# Mutating an antibody against a TfoX-like protein

The target is a TfoX-like protein from Roseobacteraceae.

Target sequence: MALGDSDIAFALELFEPLGDLTTRRMFGGMAIYHQGVIFALLRSDATLLLKAEGDFRARLEADGWDRWTHTRKNGTETSMPYYIIPSEVLDDPESASDLARASLDSR

Starting antibody Fv, numbered sequentially along each chain: VH: QVQLQESGGGLVQPRGSLKLSCAASGFTFSDYYMNWVRQAPGKGLEWVARILTRARNYATYYADSVRDRFTISRDDSQSMLYLQMNNLKTEDTGIYYCVRYKVGYSFNYWGQGTTLTVSS VL: DIQLTQSPSSLAVSAGEKVTMNCKSSQNLLLRITKRNLLAWYRQKPGQSPKLLIYWASTRESGVPDRFTGSGSGTDFTLTISSVQAEDLAVYYCKQYFSGHTFGGGTKLEIK

A model of the two together, with the target as the first chain:
Amino acid sequence: MALGDSDIAFALELFEPLGDLTTRRMFGGMAIYHQGVIFALLRSDATLLLKAEGDFRARLEADGWDRWTHTRKNGTETSMPYYIIPSEVLDDPESASDLARASLDSR
Amino acid sequence: QVQLQESGGGLVQPRGSLKLSCAASGFTFSDYYMNWVRQAPGKGLEWVARILTRARNYATYYADSVRDRFTISRDDSQSMLYLQMNNLKTEDTGIYYCVRYKVGYSFNYWGQGTTLTVSS
Amino acid sequence: DIQLTQSPSSLAVSAGEKVTMNCKSSQNLLLRITKRNLLAWYRQKPGQSPKLLIYWASTRESGVPDRFTGSGSGTDFTLTISSVQAEDLAVYYCKQYFSGHTFGGGTKLEIK
Repeated sequence: MALGDSDIAFALELFEPLGDLTTRRMFGGMAIYHQGVIFALLRSDATLLLKAEGDFRARLEADGWDRWTHTRKNGTETSMPYYIIPSEVLDDPESASDLARASLDSR
Repeated sequence: QVQLQESGGGLVQPRGSLKLSCAASGFTFSDYYMNWVRQAPGKGLEWVARILTRARNYATYYADSVRDRFTISRDDSQSMLYLQMNNLKTEDTGIYYCVRYKVGYSFNYWGQGTTLTVSS
Repeated sequence: DIQLTQSPSSLAVSAGEKVTMNCKSSQNLLLRITKRNLLAWYRQKPGQSPKLLIYWASTRESGVPDRFTGSGSGTDFTLTISSVQAEDLAVYYCKQYFSGHTFGGGTKLEIK
């Protein structure tokens, strides 16, 4: 099922406090940028993911966030530096925006 | 405490103009989409207009019934929302509410309203 | 544009009785990203501005008494007041915020 306009609108509204948001269609989903820096991905199945590297990645993993993994044809897994945003964060725009800022600040 | 206080209502002749104001306090006004909702005497609620934030280039949206006659605007430095109403009609008569939108939660705070009467 | 139809348009009950009112949407209000139904219920007491009672179809706003229960999903939604009190004299509105903002026509509740 393709990504709906309401899902896209919600994702942009959620991160509104960052300002300077731009988007690009990717793989049937949508990548979200702040000032040209990607920090989030909305997959075509309406899963919203946060990009995380370095210490921030370790923090999210310690907090139990699920990492996006993709299984290749040969059975090997490829880990993507994107983490599924939990429902409690989606319900809390202030928390979501704070975490998006941390994603942008990660090395 | 979140507070929204409307002002500027009054009695206006048909085809006249009036500007409503809404003073906001108790929250970071610049972070929120703001709306006007109206209610004709003895009638239900009708959404009128919405203005987004600076991040969304202050985009505006209007109900068909007011398009091209009303202009919503905001001043983030003064935490003020405005509604300029031109070419007023008797069906514009009603109470006008300033309303804050919370992402995911709908309209969670309403002002007390200001009354517009359009009458010959 | 999403249309909301509320029923009944009005009703009268005695204090302590259970009241049920309905809101039907022309479109599914389930947001896939959050899995929330973007439907809200408002109460407007005479002479007052509307007050948010329920959001996400079934979640009570802070300070709203337990007697108010929202239910339903997709296109069919219900507000129930389990034991009506005199102060519940009001018009009740449903509102969708899935795409834009649209109010239902309201249900007027009178207390005998």

Nothing here is measured in a lab: every structure and outcome is a computed prediction.

## Round 1: R to K at position L:32, I to L at position L:33, R to F at position L:36

Q: What's the predicted binding verdict on these light-chain (L:) mutations?

A: Unfavorable, with far weaker binding predicted. In the incumbent's CDR-L1, L:R32 hydrogen-bonds to the backbone of target A2, L:I33 nestles against D7, F10, L42 and L48, and L:R36 forms a salt bridge with D91. (Target residues carry no prefix.) Phenylalanine cannot make that bridge, but the variant has no reliable placement, so the cause is uncertain.

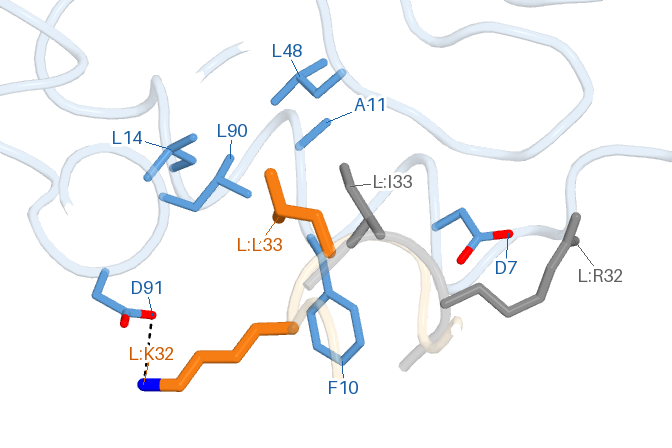
I to L at L:33 and R to K at L:32 near D7, F10 and L48, with old side chains gray, new ones orange and target residues blue. Each close-up shows one of several predicted models, with close polar atoms joined by dashes; some don't hold up in repeat predictions, and the text doesn't count them.

## Round 2: T to L at position H:53, R to E at position L:32

Q: Is this variant, which also alters the heavy chain (H:), a poorer predicted binder than the incumbent?

A: Yes, far poorer, and it cannot be placed with confidence. Leucine lacks the hydroxyl with which H:T53, in CDR-H2, can hydrogen-bond to E16. Glutamate at L:32 puts negative charge near D7, possibly causing repulsion.

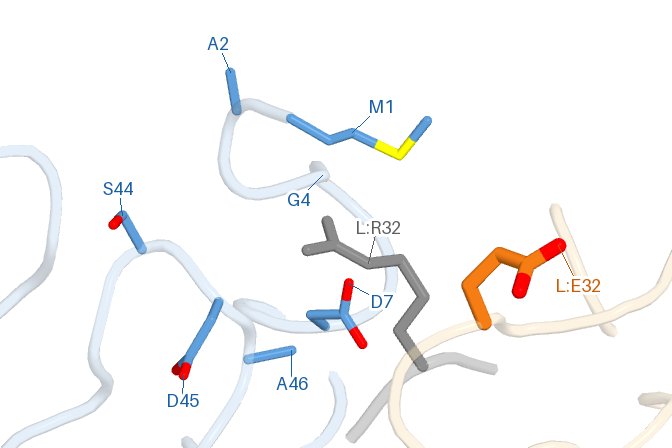
R to E at L:32, overlaid on the earlier pose near A2, D7 and D45.

## Round 3: Y to P at position H:33, I to R at position L:33

Q: How do these mutations change affinity?

A: They probably lower it sharply, and no dependable complex emerges. H:Y33, in CDR-H1, lies against E13 and E16 and hydrogen-bonds to E16, which proline's side chain cannot do. Arginine at L:33 brings charge to a largely greasy patch.

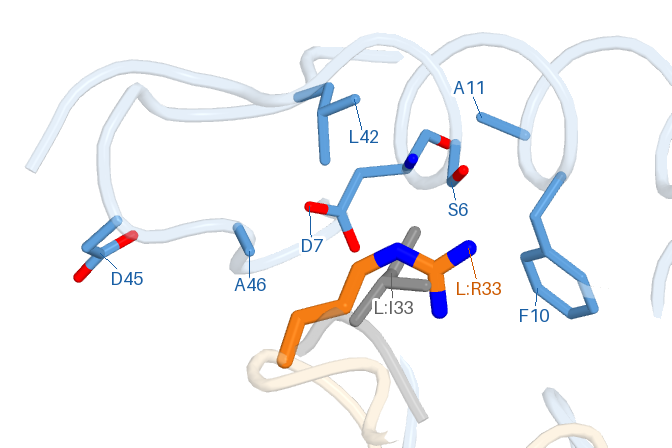
I to R at L:33, overlaid on the earlier pose near D7, F10 and L42.

## Round 4: Y to L at position H:105, L to P at position L:31

Q: Would this pair make the binder better?

A: Probably not; it looks far worse, with its position unresolved. H:Y105, in CDR-H3, hydrogen-bonds to the D91 backbone, while L:L31 covers S6, D7 and F10. Leucine removes a hydroxyl, and proline may distort CDR-L1.

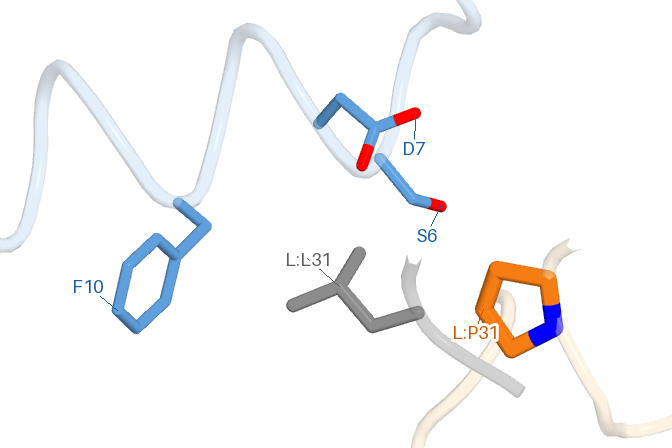
L to P at L:31, overlaid on the earlier pose near S6, D7 and F10.

## Round 5: Y to F at position H:33, L to F at position L:31

Q: What's the verdict on these phenylalanines?

A: Unfavorable: far weaker predicted binding, without a trustworthy pose. H:33 keeps its ring but loses the hydroxyl available to E16. At L:31, a ring may be too bulky beside F10.

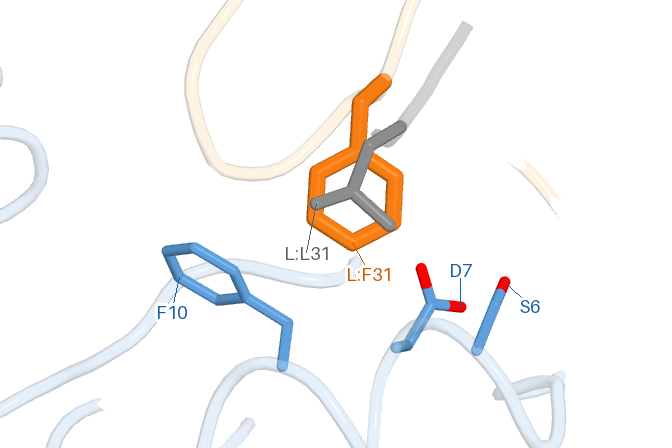
L to F at L:31, with S6, D7 and F10.

## Round 6: R to K at position L:32, R to L at position L:36

Q: Is this variant a poorer binder than the incumbent?

A: Yes, it is predicted to be far poorer, and its placement is uncertain. Lysine keeps the charge at L:32 but has less reach and fewer hydrogen-bond donors. Leucine at L:36 offers D91 no countercharge. Either loss could matter.

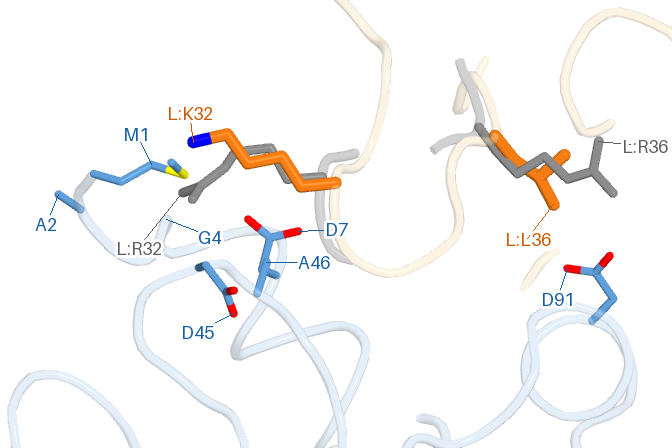
R to K at L:32 and R to L at L:36, with A2, D7 and D91.

## Round 7: T to K at position H:53, I to L at position L:33

Q: How does this pair change affinity?

A: It probably lowers it a great deal. H:K53 trades threonine's hydrogen bond to E16 for a salt bridge, and L:L33 keeps isoleucine's contacts while adding L90. Elsewhere, H:Y101 loses its hydrogen bond to E13. These contacts hardly explain so large a drop.

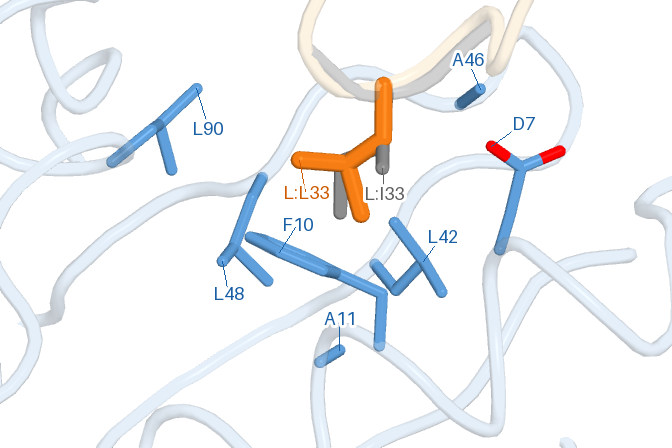
I to L at L:33, among D7, F10, L42, L48 and L90.

## Round 8: R to I at position H:56, S to T at position L:99

Q: Would these mutations make the binder better?

A: Probably not; it looks far worse. In CDR-H2, H:I56 still touches E16 but lacks arginine's charge and the earlier backbone hydrogen bond. In CDR-L3, L:T99 hydrogen-bonds to S6, which serine only grazed. H:Y101 again loses its bond to E13, so weaker attachment to the glutamates may outweigh the gain.

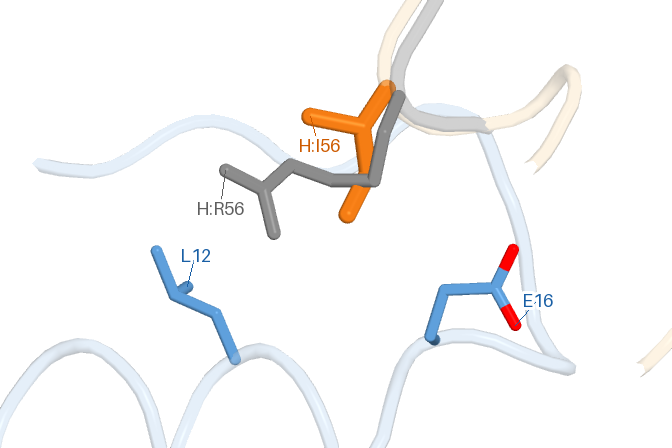
R to I at H:56, beside L12 and E16.

## Round 9: L to V at position L:31, R to K at position L:32, F to L at position L:98

Q: What's the verdict on this trio?

A: Unfavorable, with weaker binding predicted. Of leucine's partners, the shorter L:V31 retains only F10. L:K32 holds D7 but gives up M1, A2 and A46. In CDR-L3, L:L98 touches S6 without the former backbone hydrogen bond. The antibody shifts, gaining a bond from L:L30 to S6 while losing heavy-chain contacts with F10, G19 and D91.

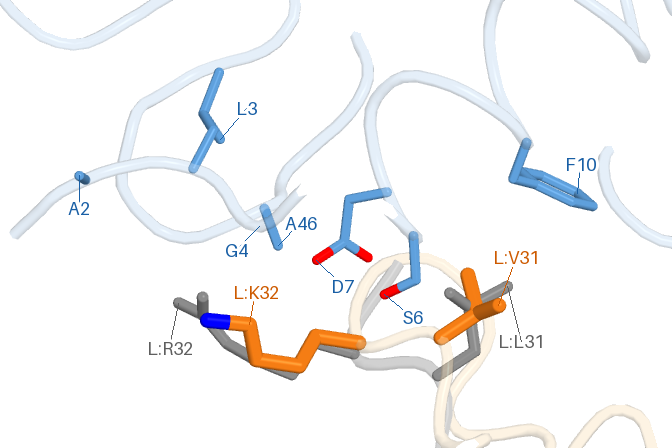
R to K at L:32 and L to V at L:31, with A2, S6, D7 and F10.

## Round 10: I to T at position L:33, S to R at position L:99

Q: Is this variant a poorer binder than the incumbent?

A: Yes, far poorer in the prediction, with no settled pose. Threonine offers less hydrocarbon to F10, L42 and L48, and arginine may crowd the edge near S6.

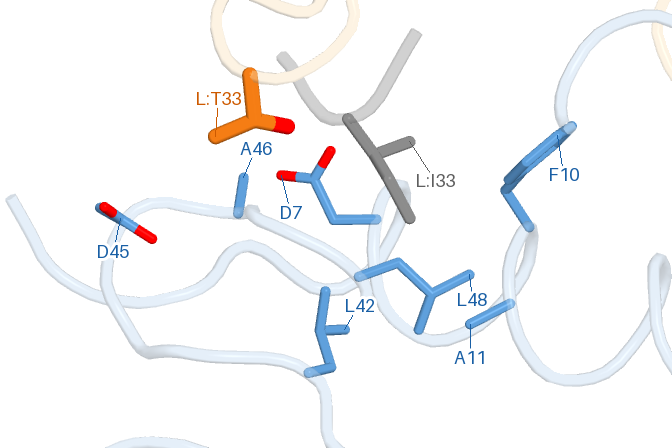
I to T at L:33, overlaid on the earlier pose near F10, L42 and L48.

## Round 11: L to F at position L:31, S to L at position L:99

Q: How do these mutations change affinity?

A: They probably lower it steeply, leaving no credible arrangement. Both add bulk near S6. Phenylalanine at L:31 now features in two large drops, which suggests limited room without isolating the cause.

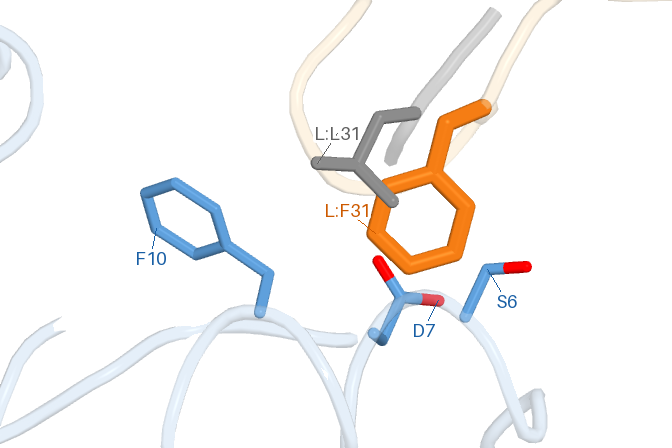
L to F at L:31, overlaid on the earlier pose near S6, D7 and F10.

## Round 12: G to V at position H:104, L to F at position L:30

Q: Would this pair make the binder better?

A: Probably, yes, and it becomes the incumbent. In CDR-H3, glycine only brushed F10, whereas H:V104 rests against D91 and P93. H:K102 also reaches P93, although H:R56 loses its close fit against E16 and H:Y105 its bond to D91. Position L:30 makes no lasting target contact either way. Covering the nonpolar P93 ring plausibly helps, but an indirect effect from L:F30 remains possible.

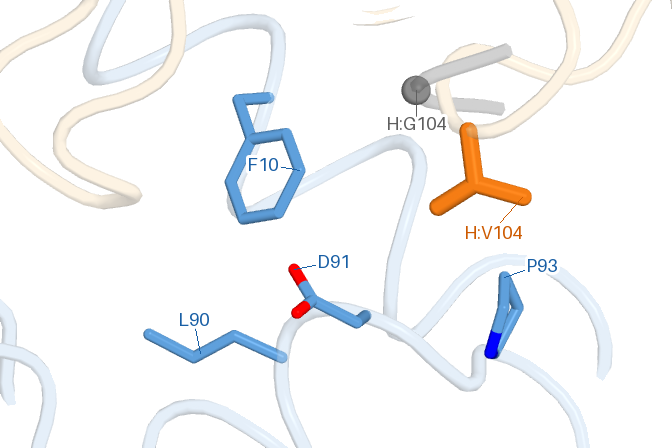
G to V at H:104, with F10, D91 and P93.

## Round 13: V to L at position H:103, T to V at position L:34

Q: What's the verdict on these two?

A: Favorable: stronger binding is predicted, and both carry forward. H:L103 drops valine's backbone hydrogen bond to E13 but extends beyond F10 and E13 to L14 and P93. L:V34 keeps the F10 contact, with a methyl replacing a hydroxyl. Elsewhere, L:I33 gains A11 and H:R56 returns to E16, while a few other contacts lapse. Fuller hydrophobic coverage around F10 is a likely explanation.

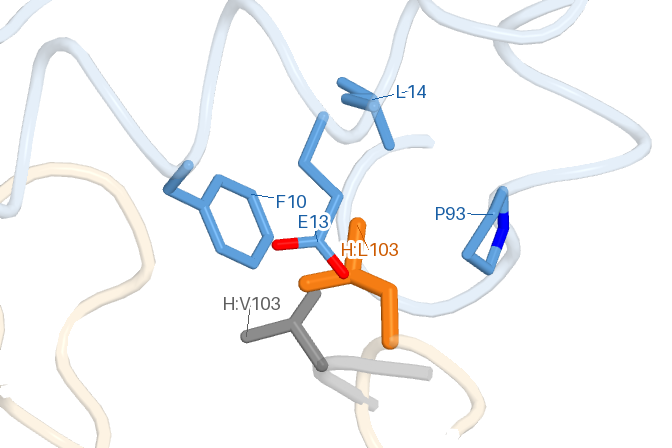
V to L at H:103, among F10, E13, L14 and P93.

## Round 14: I to N at position L:33, F to S at position L:98

Q: Is this variant a poorer binder than the incumbent?

A: Yes, it is modelled as far poorer and cannot be reliably positioned. Polar asparagine seems ill suited to isoleucine's place among F10, A11, L42 and L48, and serine removes the ring at the S6 contact.

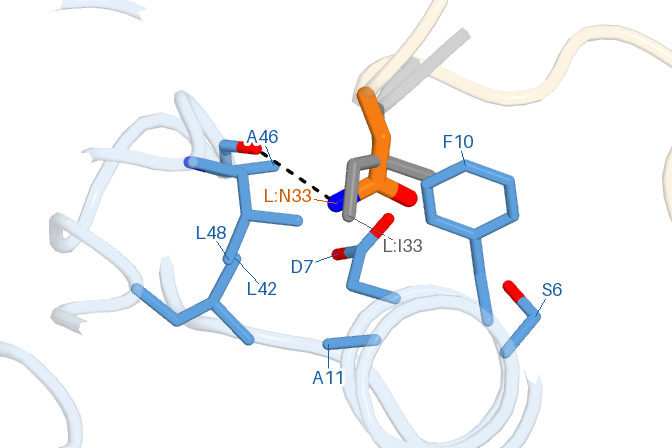
I to N at L:33, with F10, A11, L42 and L48.

## Round 15: Y to R at position H:33, N to D at position H:108, H to D at position L:101

Q: How does this trio change affinity?

A: It probably raises it, giving a new incumbent. Tyrosine lay against E13 and E16, and H:R33 forms salt bridges with both. Charge pairing plausibly suits these glutamates, and the earlier proline and phenylalanine could not supply it. H:108 in CDR-H3 and L:101 in CDR-L3 have no steady target contact before or after, though their aspartates could contribute indirectly.

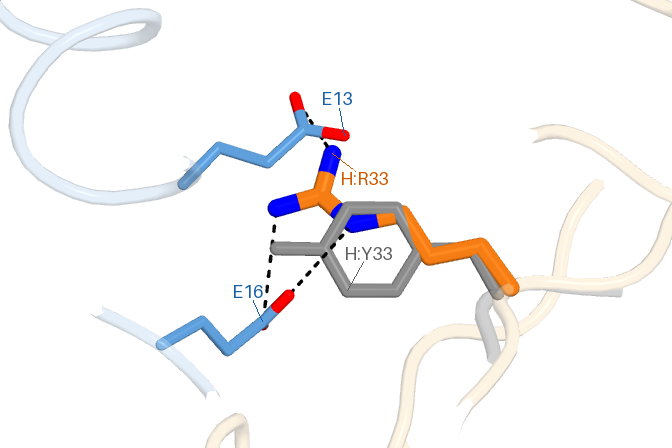
Y to R at H:33, beside E13 and E16.

## Round 16: R to N at position L:32, R to Y at position L:36, F to Y at position L:98

Q: Would these mutations make the binder better?

A: Probably not; it looks worse. L:N32 keeps the backbone bond to D7 and touches M1, but loses arginine's hydrogen bonds to the A2 and D45 backbones. L:Y36 only skims D91, with no salt bridge. L:Y98 stays against S6 without its backbone bond. These lost polar links probably add up.

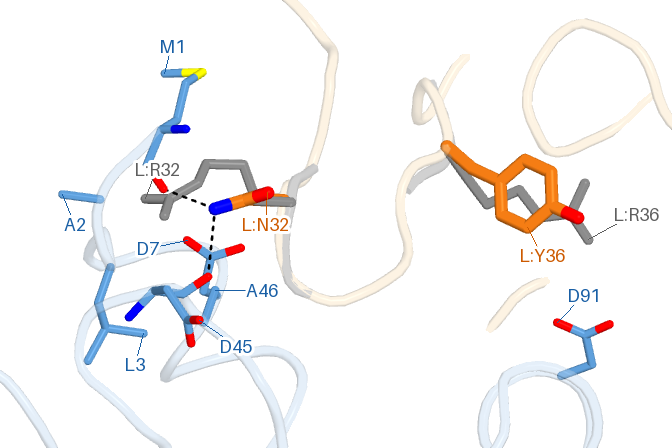
R to N at L:32 and R to Y at L:36, with A2, D7, D45 and D91.

## Round 17: L to F at position H:103, I to G at position L:33

Q: What's the verdict on this pair?

A: Unfavorable, with far weaker predicted binding and no convincing pose. Phenylalanine may overfill leucine's space between F10, L14 and P93, while glycine removes the side chain facing L42 and L48.

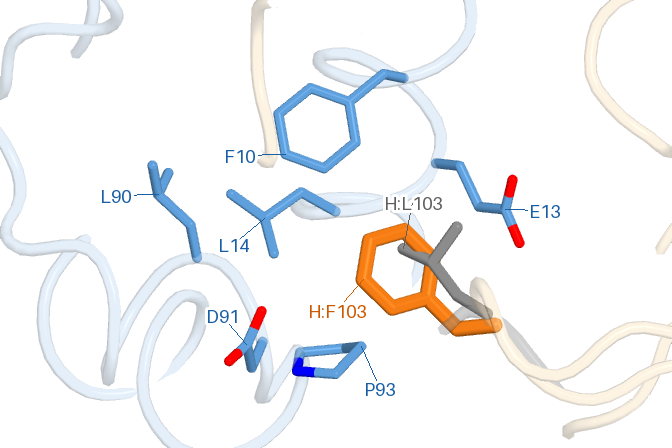
L to F at H:103, with F10, E13, L14 and P93.

## The resulting design

The round 15 design is the best overall, combining the mutations of rounds 12, 13 and 15. It is predicted to bind far better than the start, with a confidently modelled interface.

Final sequence: VH: QVQLQESGGGLVQPRGSLKLSCAASGFTFSDYRMNWVRQAPGKGLEWVARILTRARNYATYYADSVRDRFTISRDDSQSMLYLQMNNLKTEDTGIYYCVRYKLVYSFDYWGQGTTLTVSS VL: DIQLTQSPSSLAVSAGEKVTMNCKSSQNLFLRIVKRNLLAWYRQKPGQSPKLLIYWASTRESGVPDRFTGSGSGTDFTLTISSVQAEDLAVYYCKQYFSGDTFGGGTKLEIK

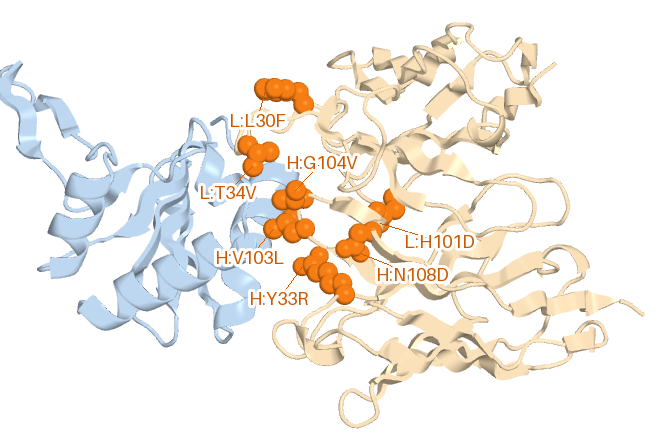
The whole final complex, with the target pale blue, the binder pale orange and the changed side chains as orange spheres.

## What this target wants

Mutations always come in groups here, so preferences at single positions are inferences.

The predictions favor medium-sized aliphatic side chains around the helix residue F10: leucine at L:31 and H:103, isoleucine at L:33 and valine at L:34, with valine at H:104 covering nearby P93. Around that hydrophobic center, they favor arginine at H:33 for E13 and E16, at L:36 for D91, and at L:32 for the A2 and D45 backbones. H:Y101 bonding to E13, H:R56 against E16, L:W56 against D91 and L:F98 at S6 complete the interface.

The predictions argue against aromatic bulk at L:31 or H:103, proline at L:31 or H:33, and giving up the CDR-L1 arginines. They also favor leaving L:I33 alone, since every variant that replaces it, even with leucine, fares far worse.